Substitutions in a nanobody against a FeoA-like protein

The target is a ferrous iron transporter FeoA-like domain-containing protein.

Target sequence: MQTLREAKCGQTVTVVKITGEGATKRRIMDMGITKGTQIYIRKVAPLGDPVEVTVRGYELSIRKADAEIILVE

Starting nanobody, numbered sequentially along the chain: QLQLVESGGGLVQPGGSLRLSCEASGFTLRLPIMGWYRQAPGKQRELVAFILVTGYTDYADSVKGRFTISRDNAKNTVYLQMNSLRPEDTAIYYCATSRRLTIDIEGAFKYWGKGTPVTVSS

Here is the predicted structure of the unmutated complex.
Amino acid sequence: MQTLREAKCGQTVTVVKITGEGATKRRIMDMGITKGTQIYIRKVAPLGDPVEVTVRGYELSIRKADAEIILVE
Amino acid sequence: QLQLVESGGGLVQPGGSLRLSCEASGFTLRLPIMGWYRQAPGKQRELVAFILVTGYTDYADSVKGRFTISRDNAKNTVYLQMNSLRPEDTAIYYCATSRRLTIDIEGAFKYWGKGTPVTVSS
């Protein structure tokens, strides 16, 4: 189990849980990122920020701080 | 090129209803977010509502319970049903979208329509 930030370009990972608090966690979940959601890692920018993903049929750019609170397997 | 065209604005009495439409063209993929902003004379543009491709919606407090946003993903079209209209809802209403979503929803909007005027007059 790792965070979304550590996932490699070209992987598809599955969300285990979101560890953040409050509004950020709620927003991530409202975007359809919940336990069992599959995320494809399209690109990882230098220094791991941002992470560019495809999820639920749309493209999302995720800052490293947000990627660190999303646990995946 | 991605273009947004609003329609449905007009003059209405307080307590009345209007339905705004916005069609996106020049983009074949599904848009991850579509939304409505408004700007009254002399005021800053403010977010009214947005809807994600997932179906998730959110509203400004001032319109909750009165406005409903919806979308037709097959047509890349977003709607705003405005009920119980008040004079303070008078503004130019703008459709907005983006090809890519970010966690900061308000920073996501990159493409804007020309706007459709709405006047609520007592």
């Amino acid at each position: 189990m790792q965070t979304l930030r550590e996932a490699k370009c070209g992987q598809t990972v599955t969300v285990v849980k979101i560890t953040g608090e409050g509004a950020t966690k709620r927003r991530i979940m409202d975007m359809g990122i919940t336990k069992g959601t599959q995320i494809y890692i399209r690109k990882v920018a230098p220094l791991g920020d941002p992470v560019e993903v495809t999820v639920r049929g749309y493209e999302l750019s995720i800052r490293k701080a947000d990627a660190e609170i999303i646990l995946v397997e | 090129q991605l273009q947004l065209v609003e329609s449905g604005g007009g003059l209405v009495q307080p307590g009345g209803s209007l339905r705004l439409s916005c069609e996106a063209s020049g983009f074949t993929l599904r848009l991850p977010i579509m939304g409505w902003y408004r700007q009254a004379p002399g005021k800053q543009r403010e977010l009214v509502a947005f809807i994600l491709v997932t179906g998730y919606t959110d509203y400004a407090d001032s319109v909750k319970g009165r406005f409903t946003i919806s979308r037709d993903n097959a047509k890349n079209t977003v709607y705003l049903q405005m009920n119980s209209l008040r004079p303070e809802d008078t503004a130019i209403y703008y459709c907005a979208t983006s090809r890519r979503l970010t966690i900061d929803i308000e920073g996501a909007f990159k493409y804007w329509g020309k706007g459709t005027p709405v006047t609520v007059s007592s």

All structures and binding changes described here are predictions, not measurements.

The first round changes the binder's threonine 54 to aspartate and isoleucine 105 to phenylalanine. Predicted binding is far weaker than for the starting design, which remains the baseline. Both original residues lie against target Met31, and Ile105 also meets target Arg27. The variant has no reliable pose, so neither substitution can be singled out, although a charge beside methionine is plausibly unfavorable.

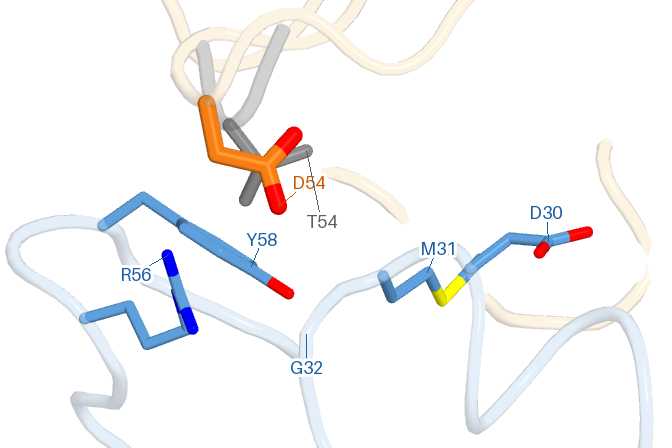
Threonine 54 to aspartate, overlaid on the earlier pose, with the old side chain gray, the new one orange and target residues, including Asp30 and Met31, blue. Each close-up shows one of several predicted models, with close polar atoms joined by dashes; the text counts only contacts that most of the models share.

Round two pairs serine 98 to asparagine with isoleucine 103 to aspartate, giving a much weaker predicted binder. Binder Ser98 has no consistent contact, but Ile103 touches target Met31, Leu60 and Asp66. Aspartate may suit these nonpolar and acidic neighbors poorly, though the variant cannot be placed with confidence.

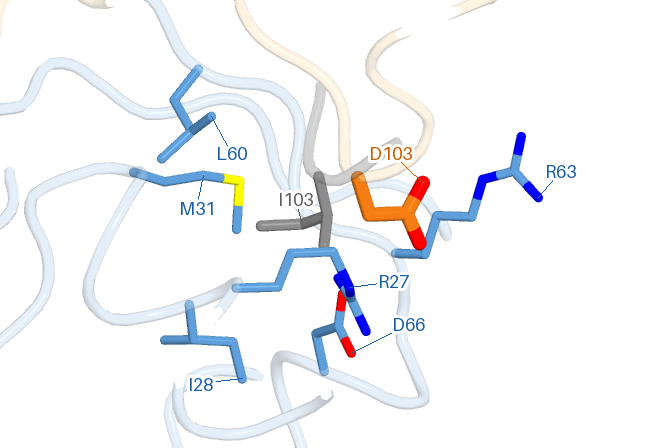
Isoleucine 103 to aspartate, near target Met31, Leu60 and Asp66.

With tyrosine 56 to glutamine and threonine 102 to valine, predicted binding is weaker. Glutamine keeps the contact with target Asp30, and position 102 still only grazes the target. Nearby, binder Leu101 loses its contact with target Tyr58 and its backbone hydrogen bond to target Glu59, so the cost may be indirect.

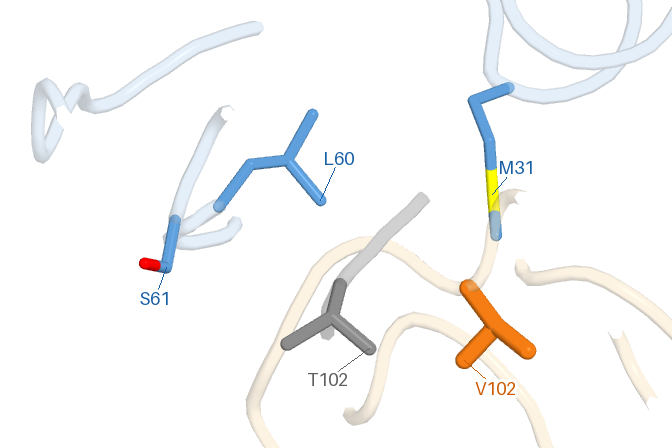
Threonine 102 to valine, near target Met31, Leu60 and Ser61.

Tyrosine 56 to lysine, made alone, is expected to give a weaker binder. Lysine reaches target Asp30 but brings its positive charge close to target Arg26. Binder Leu101 also loses contacts with target Tyr58, Glu59 and Leu60, and either effect could contribute.

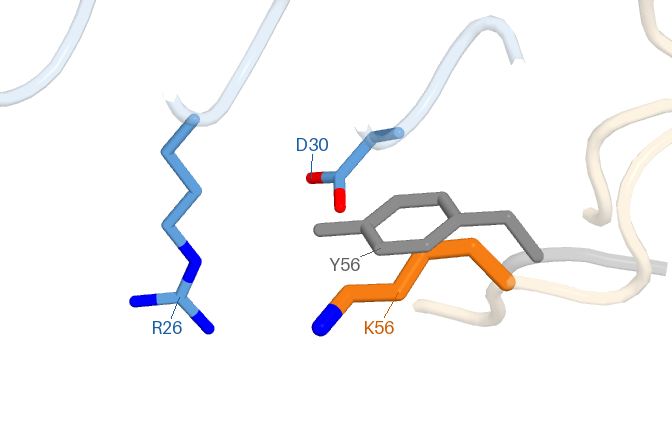
Tyrosine 56 to lysine, with target Arg26 and Asp30.

Round five combines leucine 52 to isoleucine with threonine 102 to glycine. Predicted binding is far weaker, and no dependable pose emerges. Binder Leu52 rests on target Met31, where different branching could fit less well, while glycine could loosen the binder's CDR3 loop. The two effects cannot be separated.

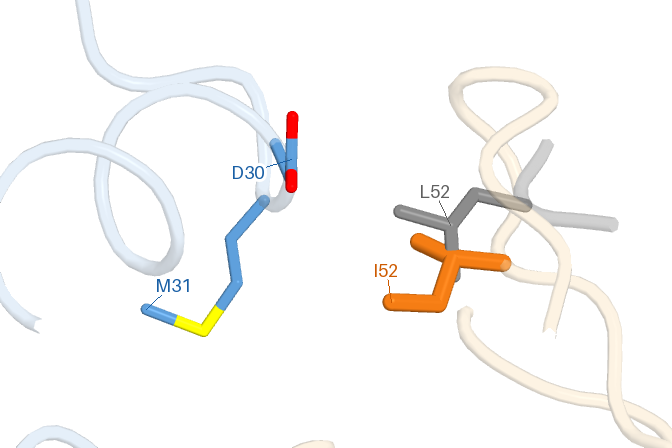
Leucine 52 to isoleucine, beside target Asp30 and Met31.

Changing tyrosine 56 to arginine weakens predicted binding. Arginine forms a salt bridge with target Asp30, yet binder Leu101 parts from target Tyr58, and binder Ile105 from target Arg27. An attractive charge pair apparently does not repay what is lost.

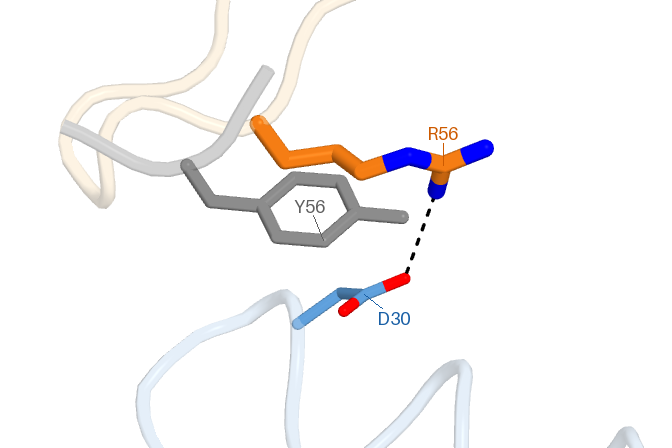
Tyrosine 56 to arginine, with target Asp30.

Next come serine 98 to glycine and isoleucine 103 to proline, and the design is expected to be a weaker binder. Position 98 still makes no lasting contact. Proline meets target Ser61 and Arg63 in place of isoleucine's nonpolar partners, and the backbone hydrogen bond to target Arg27 disappears. Its constrained ring may reshape the loop.

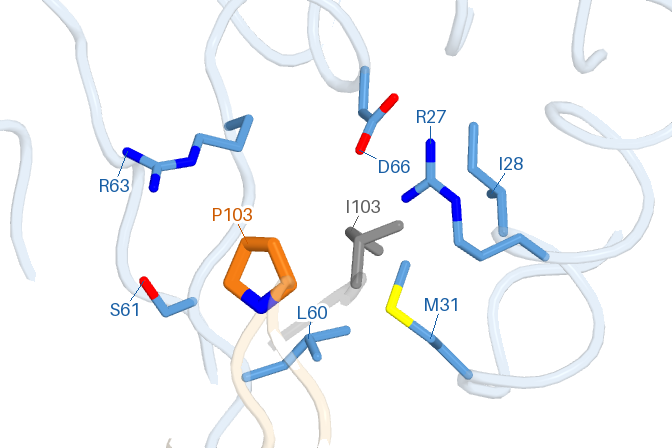
Isoleucine 103 to proline, near target Arg27, Ser61 and Arg63.

Round eight changes leucine 29 to lysine and arginine 100 to lysine. Predicted binding is stronger, and both enter the baseline. Binder Lys100 keeps the salt bridge to target Glu52 and the contacts with target Glu59 and Ser61, without arginine's close approach to target Arg42. Reduced repulsion is a reasonable explanation, since position 29 has no stable contact here, but neither substitution is tested alone.

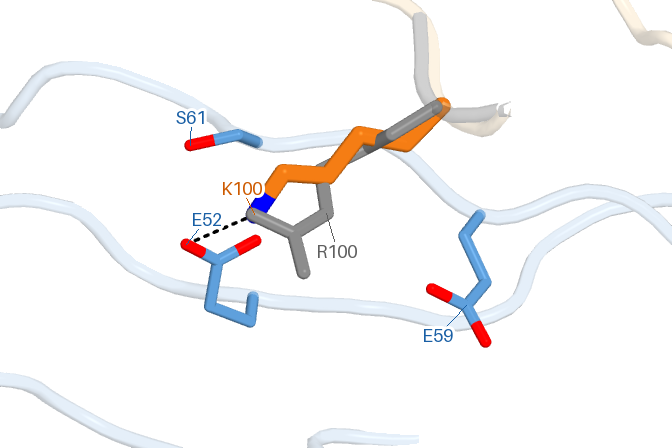
Arginine 100 to lysine, with target Glu52, Glu59 and Ser61.

Threonine 102 to isoleucine together with isoleucine 103 to tryptophan makes predicted binding much weaker. Tryptophan may be too bulky for the space by target Leu60 and Asp66, but there is no trustworthy pose to confirm this or to exclude a role for position 102.

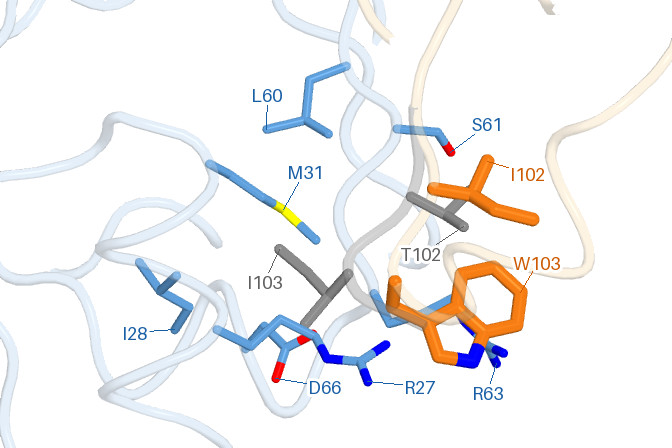
Isoleucine 103 to tryptophan and threonine 102 to isoleucine, near target Met31, Leu60 and Asp66.

Isoleucine 105 to tyrosine is expected to make a stronger binder and is carried forward. Tyrosine lies against the same target residues, Arg27 and Met31, and its flat ring may offer both a better surface. Binder Leu52 also gains contact with target Asp30, and binder Lys100 with target Leu60. Here the gain belongs to a single substitution.

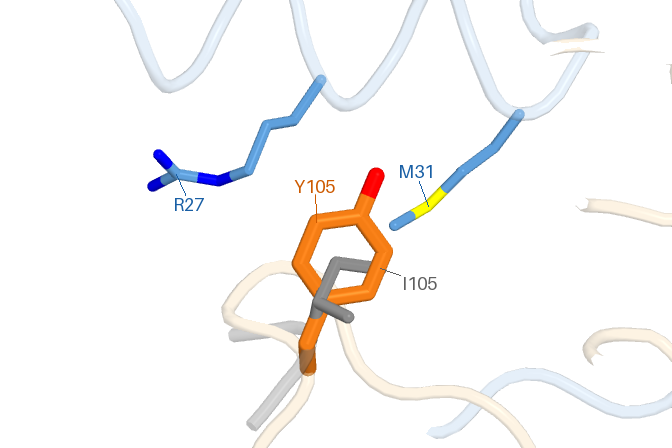
Isoleucine 105 to tyrosine, with target Arg27 and Met31.

In round eleven, isoleucine 103 to glutamine gives weaker predicted binding. In the current baseline, Ile103 touches target Ile28, Leu60 and Asp66. Glutamine gains hydrogen bonds to target Asp66 and the target Arg63 backbone but loses the backbone bond to target Arg27. Binder Leu52 and Thr54 also leave target Met31, suggesting that the longer side chain is accommodated at the expense of the CDR2 loop.

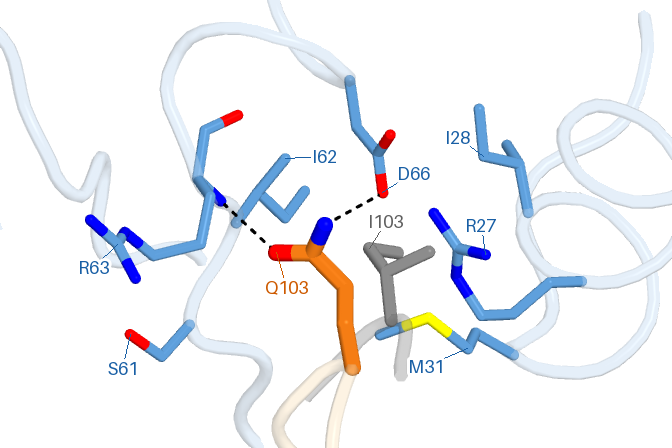
Isoleucine 103 to glutamine, near target Met31, Arg63 and Asp66.

After leucine 101 to phenylalanine, predicted binding is far weaker. Leucine nestles among target Met31, Tyr58 and Leu60 while its backbone hydrogen-bonds to the target strand at Glu59 and Ser61. Phenylalanine retains only the Met31 contact and the Ser61 bond, and binder Lys100 and Ile103 both lose target Leu60. The ring appears too large for this site.

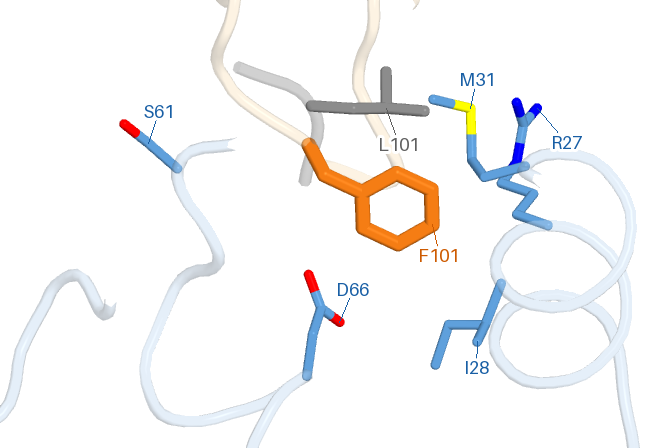
Leucine 101 to phenylalanine, with the old binder overlaid on the new pose, near target Met31 and Ser61.

Arginine 30 to leucine with leucine 101 to tyrosine is expected to bind much more weakly. Binder Leu30 gains a backbone bond to target Gly57, and Tyr101 keeps the strand pairing but loses target Tyr58. Binder Ile103 loses its bond to target Arg27, and binder Asp104 approaches the like charge of target Asp66. An aromatic ring at 101 again seems to disturb its neighbors, though position 30 may contribute.

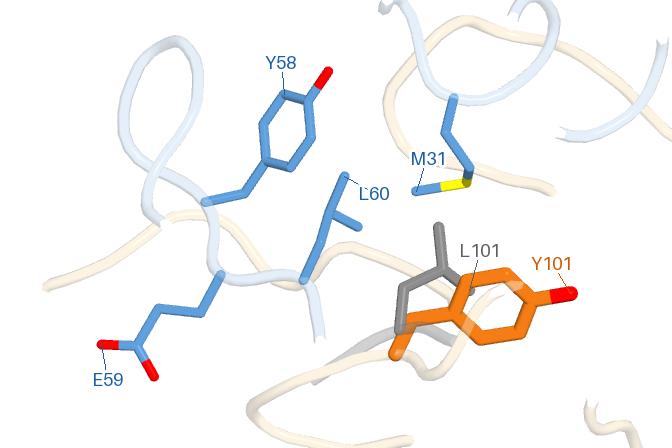
Leucine 101 to tyrosine, with target Met31, Tyr58, Glu59 and Leu60.

Round fourteen joins tyrosine 56 to arginine with isoleucine 103 to aspartate, and predicted binding is weaker. The new residues form salt bridges with target Asp30 and Arg63, respectively. However, the aspartate sits near target Asp66, binder Leu52 and Thr54 lose target Met31, and binder Tyr105 loses target Arg27. Repulsion and lost packing probably outweigh the bridges.

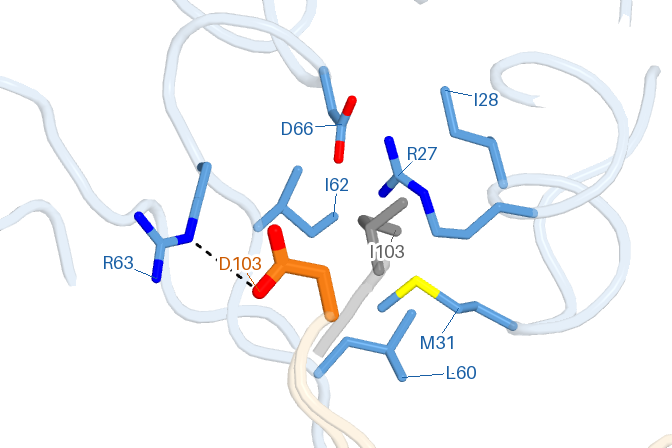
Isoleucine 103 to aspartate, near target Arg27, Arg63 and Asp66.

Lysine 29 to leucine and isoleucine 103 to serine yield stronger predicted binding, and this design becomes the baseline. The restored Leu29 gives up a salt bridge that lysine has by now formed with target Glu59, but touches that residue and target Gly57. Binder Ser103 keeps the bond to target Arg27 and adds hydrogen bonds to target Asp66 and the backbones of target Ser61 and Arg63. Unlike glutamine, serine seems small enough to do so while CDR2 stays on target Met31, although the credit may be shared with position 29.

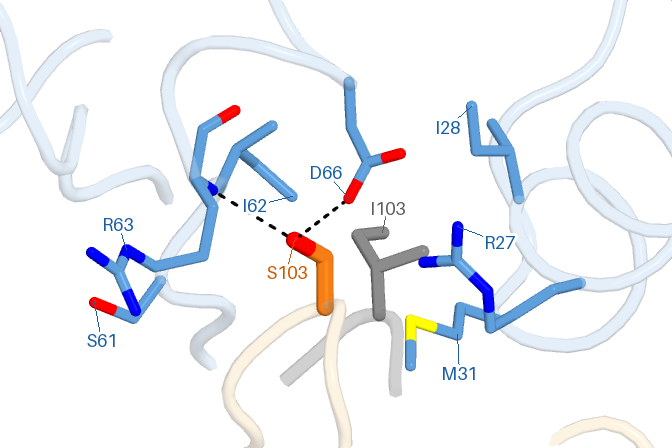
Isoleucine 103 to serine, with target Arg27, Ser61, Arg63 and Asp66.

Tyrosine 56 to arginine, now with serine 103 to aspartate, produces a far weaker predicted binder. Arginine again pairs with target Asp30, but serine's hydrogen bonds vanish and aspartate faces the negative charge of target Asp66. Binder Leu52 and Thr54 once more lose target Met31, which likely adds to the cost.

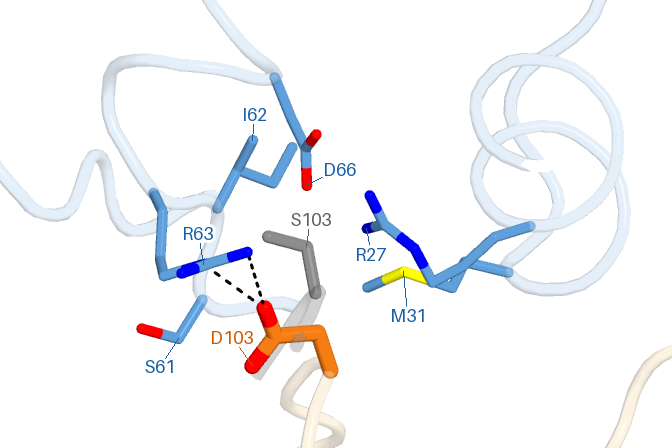
Serine 103 to aspartate, near target Arg27, Arg63 and Asp66.

In round seventeen, threonine 54 to arginine and aspartate 104 to serine make predicted binding much weaker. In the baseline, binder Thr54 touches target Met31 and hydrogen-bonds to the target Asp30 backbone, while binder Asp104 forms a salt bridge with target Arg63. Disrupting either site could matter, but the variant's pose is too uncertain to tell.

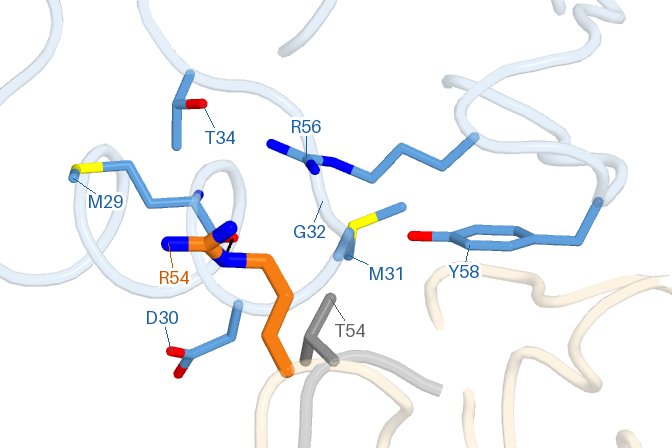
Threonine 54 to arginine, near target Asp30, Met31 and Gly32.

Threonine 54 to glutamate with leucine 101 to histidine is also expected to be a far weaker binder. Both put larger, more polar groups where the baseline touches target Met31. That mismatch is only an inference, as no convincing pose is found.

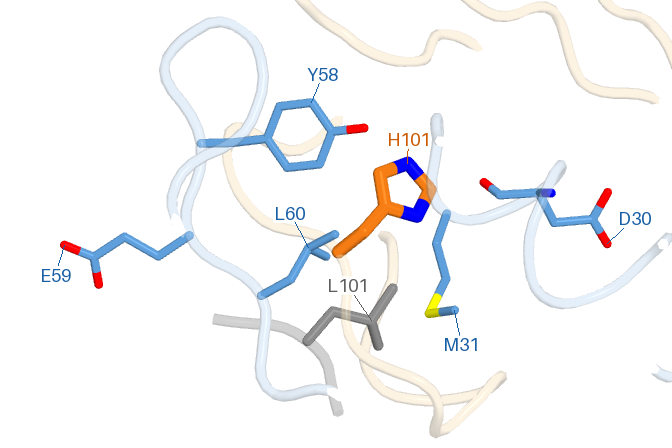
Leucine 101 to histidine, near target Met31, Tyr58 and Leu60.

Arginine 30 to tyrosine and tyrosine 56 to glutamate leave predicted binding essentially unchanged, and neither is kept. Binder Tyr30 preserves the backbone bond to target Gly57 but drops the bond to target Arg56. Glutamate lies against target Asp30 despite their like charges, and binder Leu52 loses target Met31. The contacts do not explain why this is tolerated.

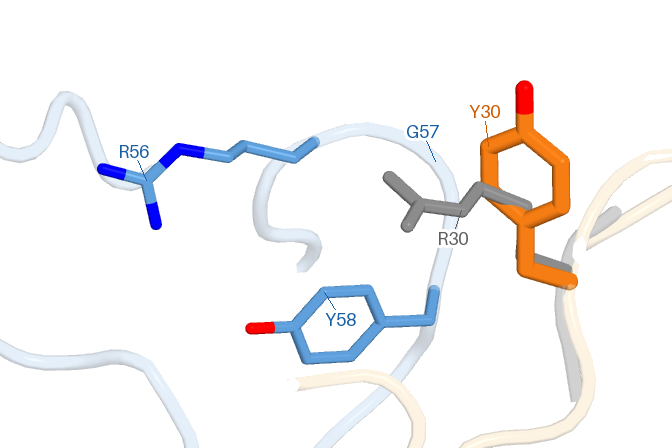
Arginine 30 to tyrosine, with target Arg56, Gly57 and Tyr58.

The best design comes from round fifteen and is expected to be a far stronger binder than the start, with a confidently modelled interface. It carries arginine 100 to lysine, isoleucine 103 to serine and isoleucine 105 to tyrosine.

Final sequence: QLQLVESGGGLVQPGGSLRLSCEASGFTLRLPIMGWYRQAPGKQRELVAFILVTGYTDYADSVKGRFTISRDNAKNTVYLQMNSLRPEDTAIYYCATSRKLTSDYEGAFKYWGKGTPVTVSS

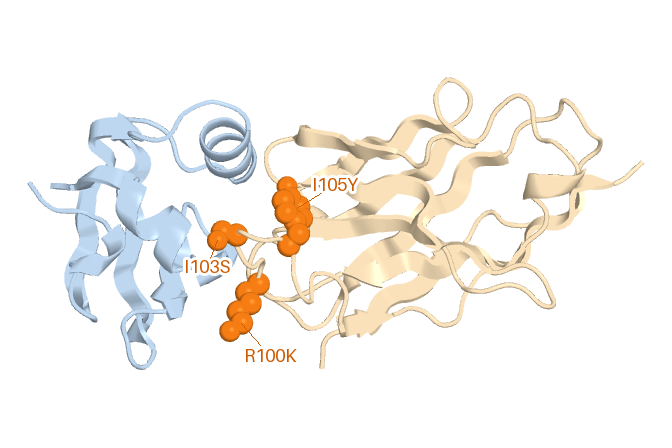
The final complex, with the target pale blue, the binder pale orange and side chains that differ from the start as orange spheres.

The predictions favor a binder that surrounds target Met31 and pairs its CDR3 backbone with the target strand at Glu59 and Ser61. In that loop they favor leucine at 101, a small hydrogen-bonding serine at 103 and tyrosine at 105, with Lys100 and Asp104 meeting target Glu52 and Arg63. Binder Leu52, Thr54 and Tyr56 cover the target helix at Asp30 and Met31, while binder Leu29, Arg30, Pro32 and Val53 line target residues 56 to 59.

The predictions disfavor aromatic rings at binder position 101, positive charge at 56 and glutamine at 103. Aspartate, proline or tryptophan at 103 and charged residues at 54 also fare poorly, though only tested alongside other substitutions. Throughout, a new salt bridge or hydrogen bond is not predicted to pay off when it comes with the loss of packing around target Met31.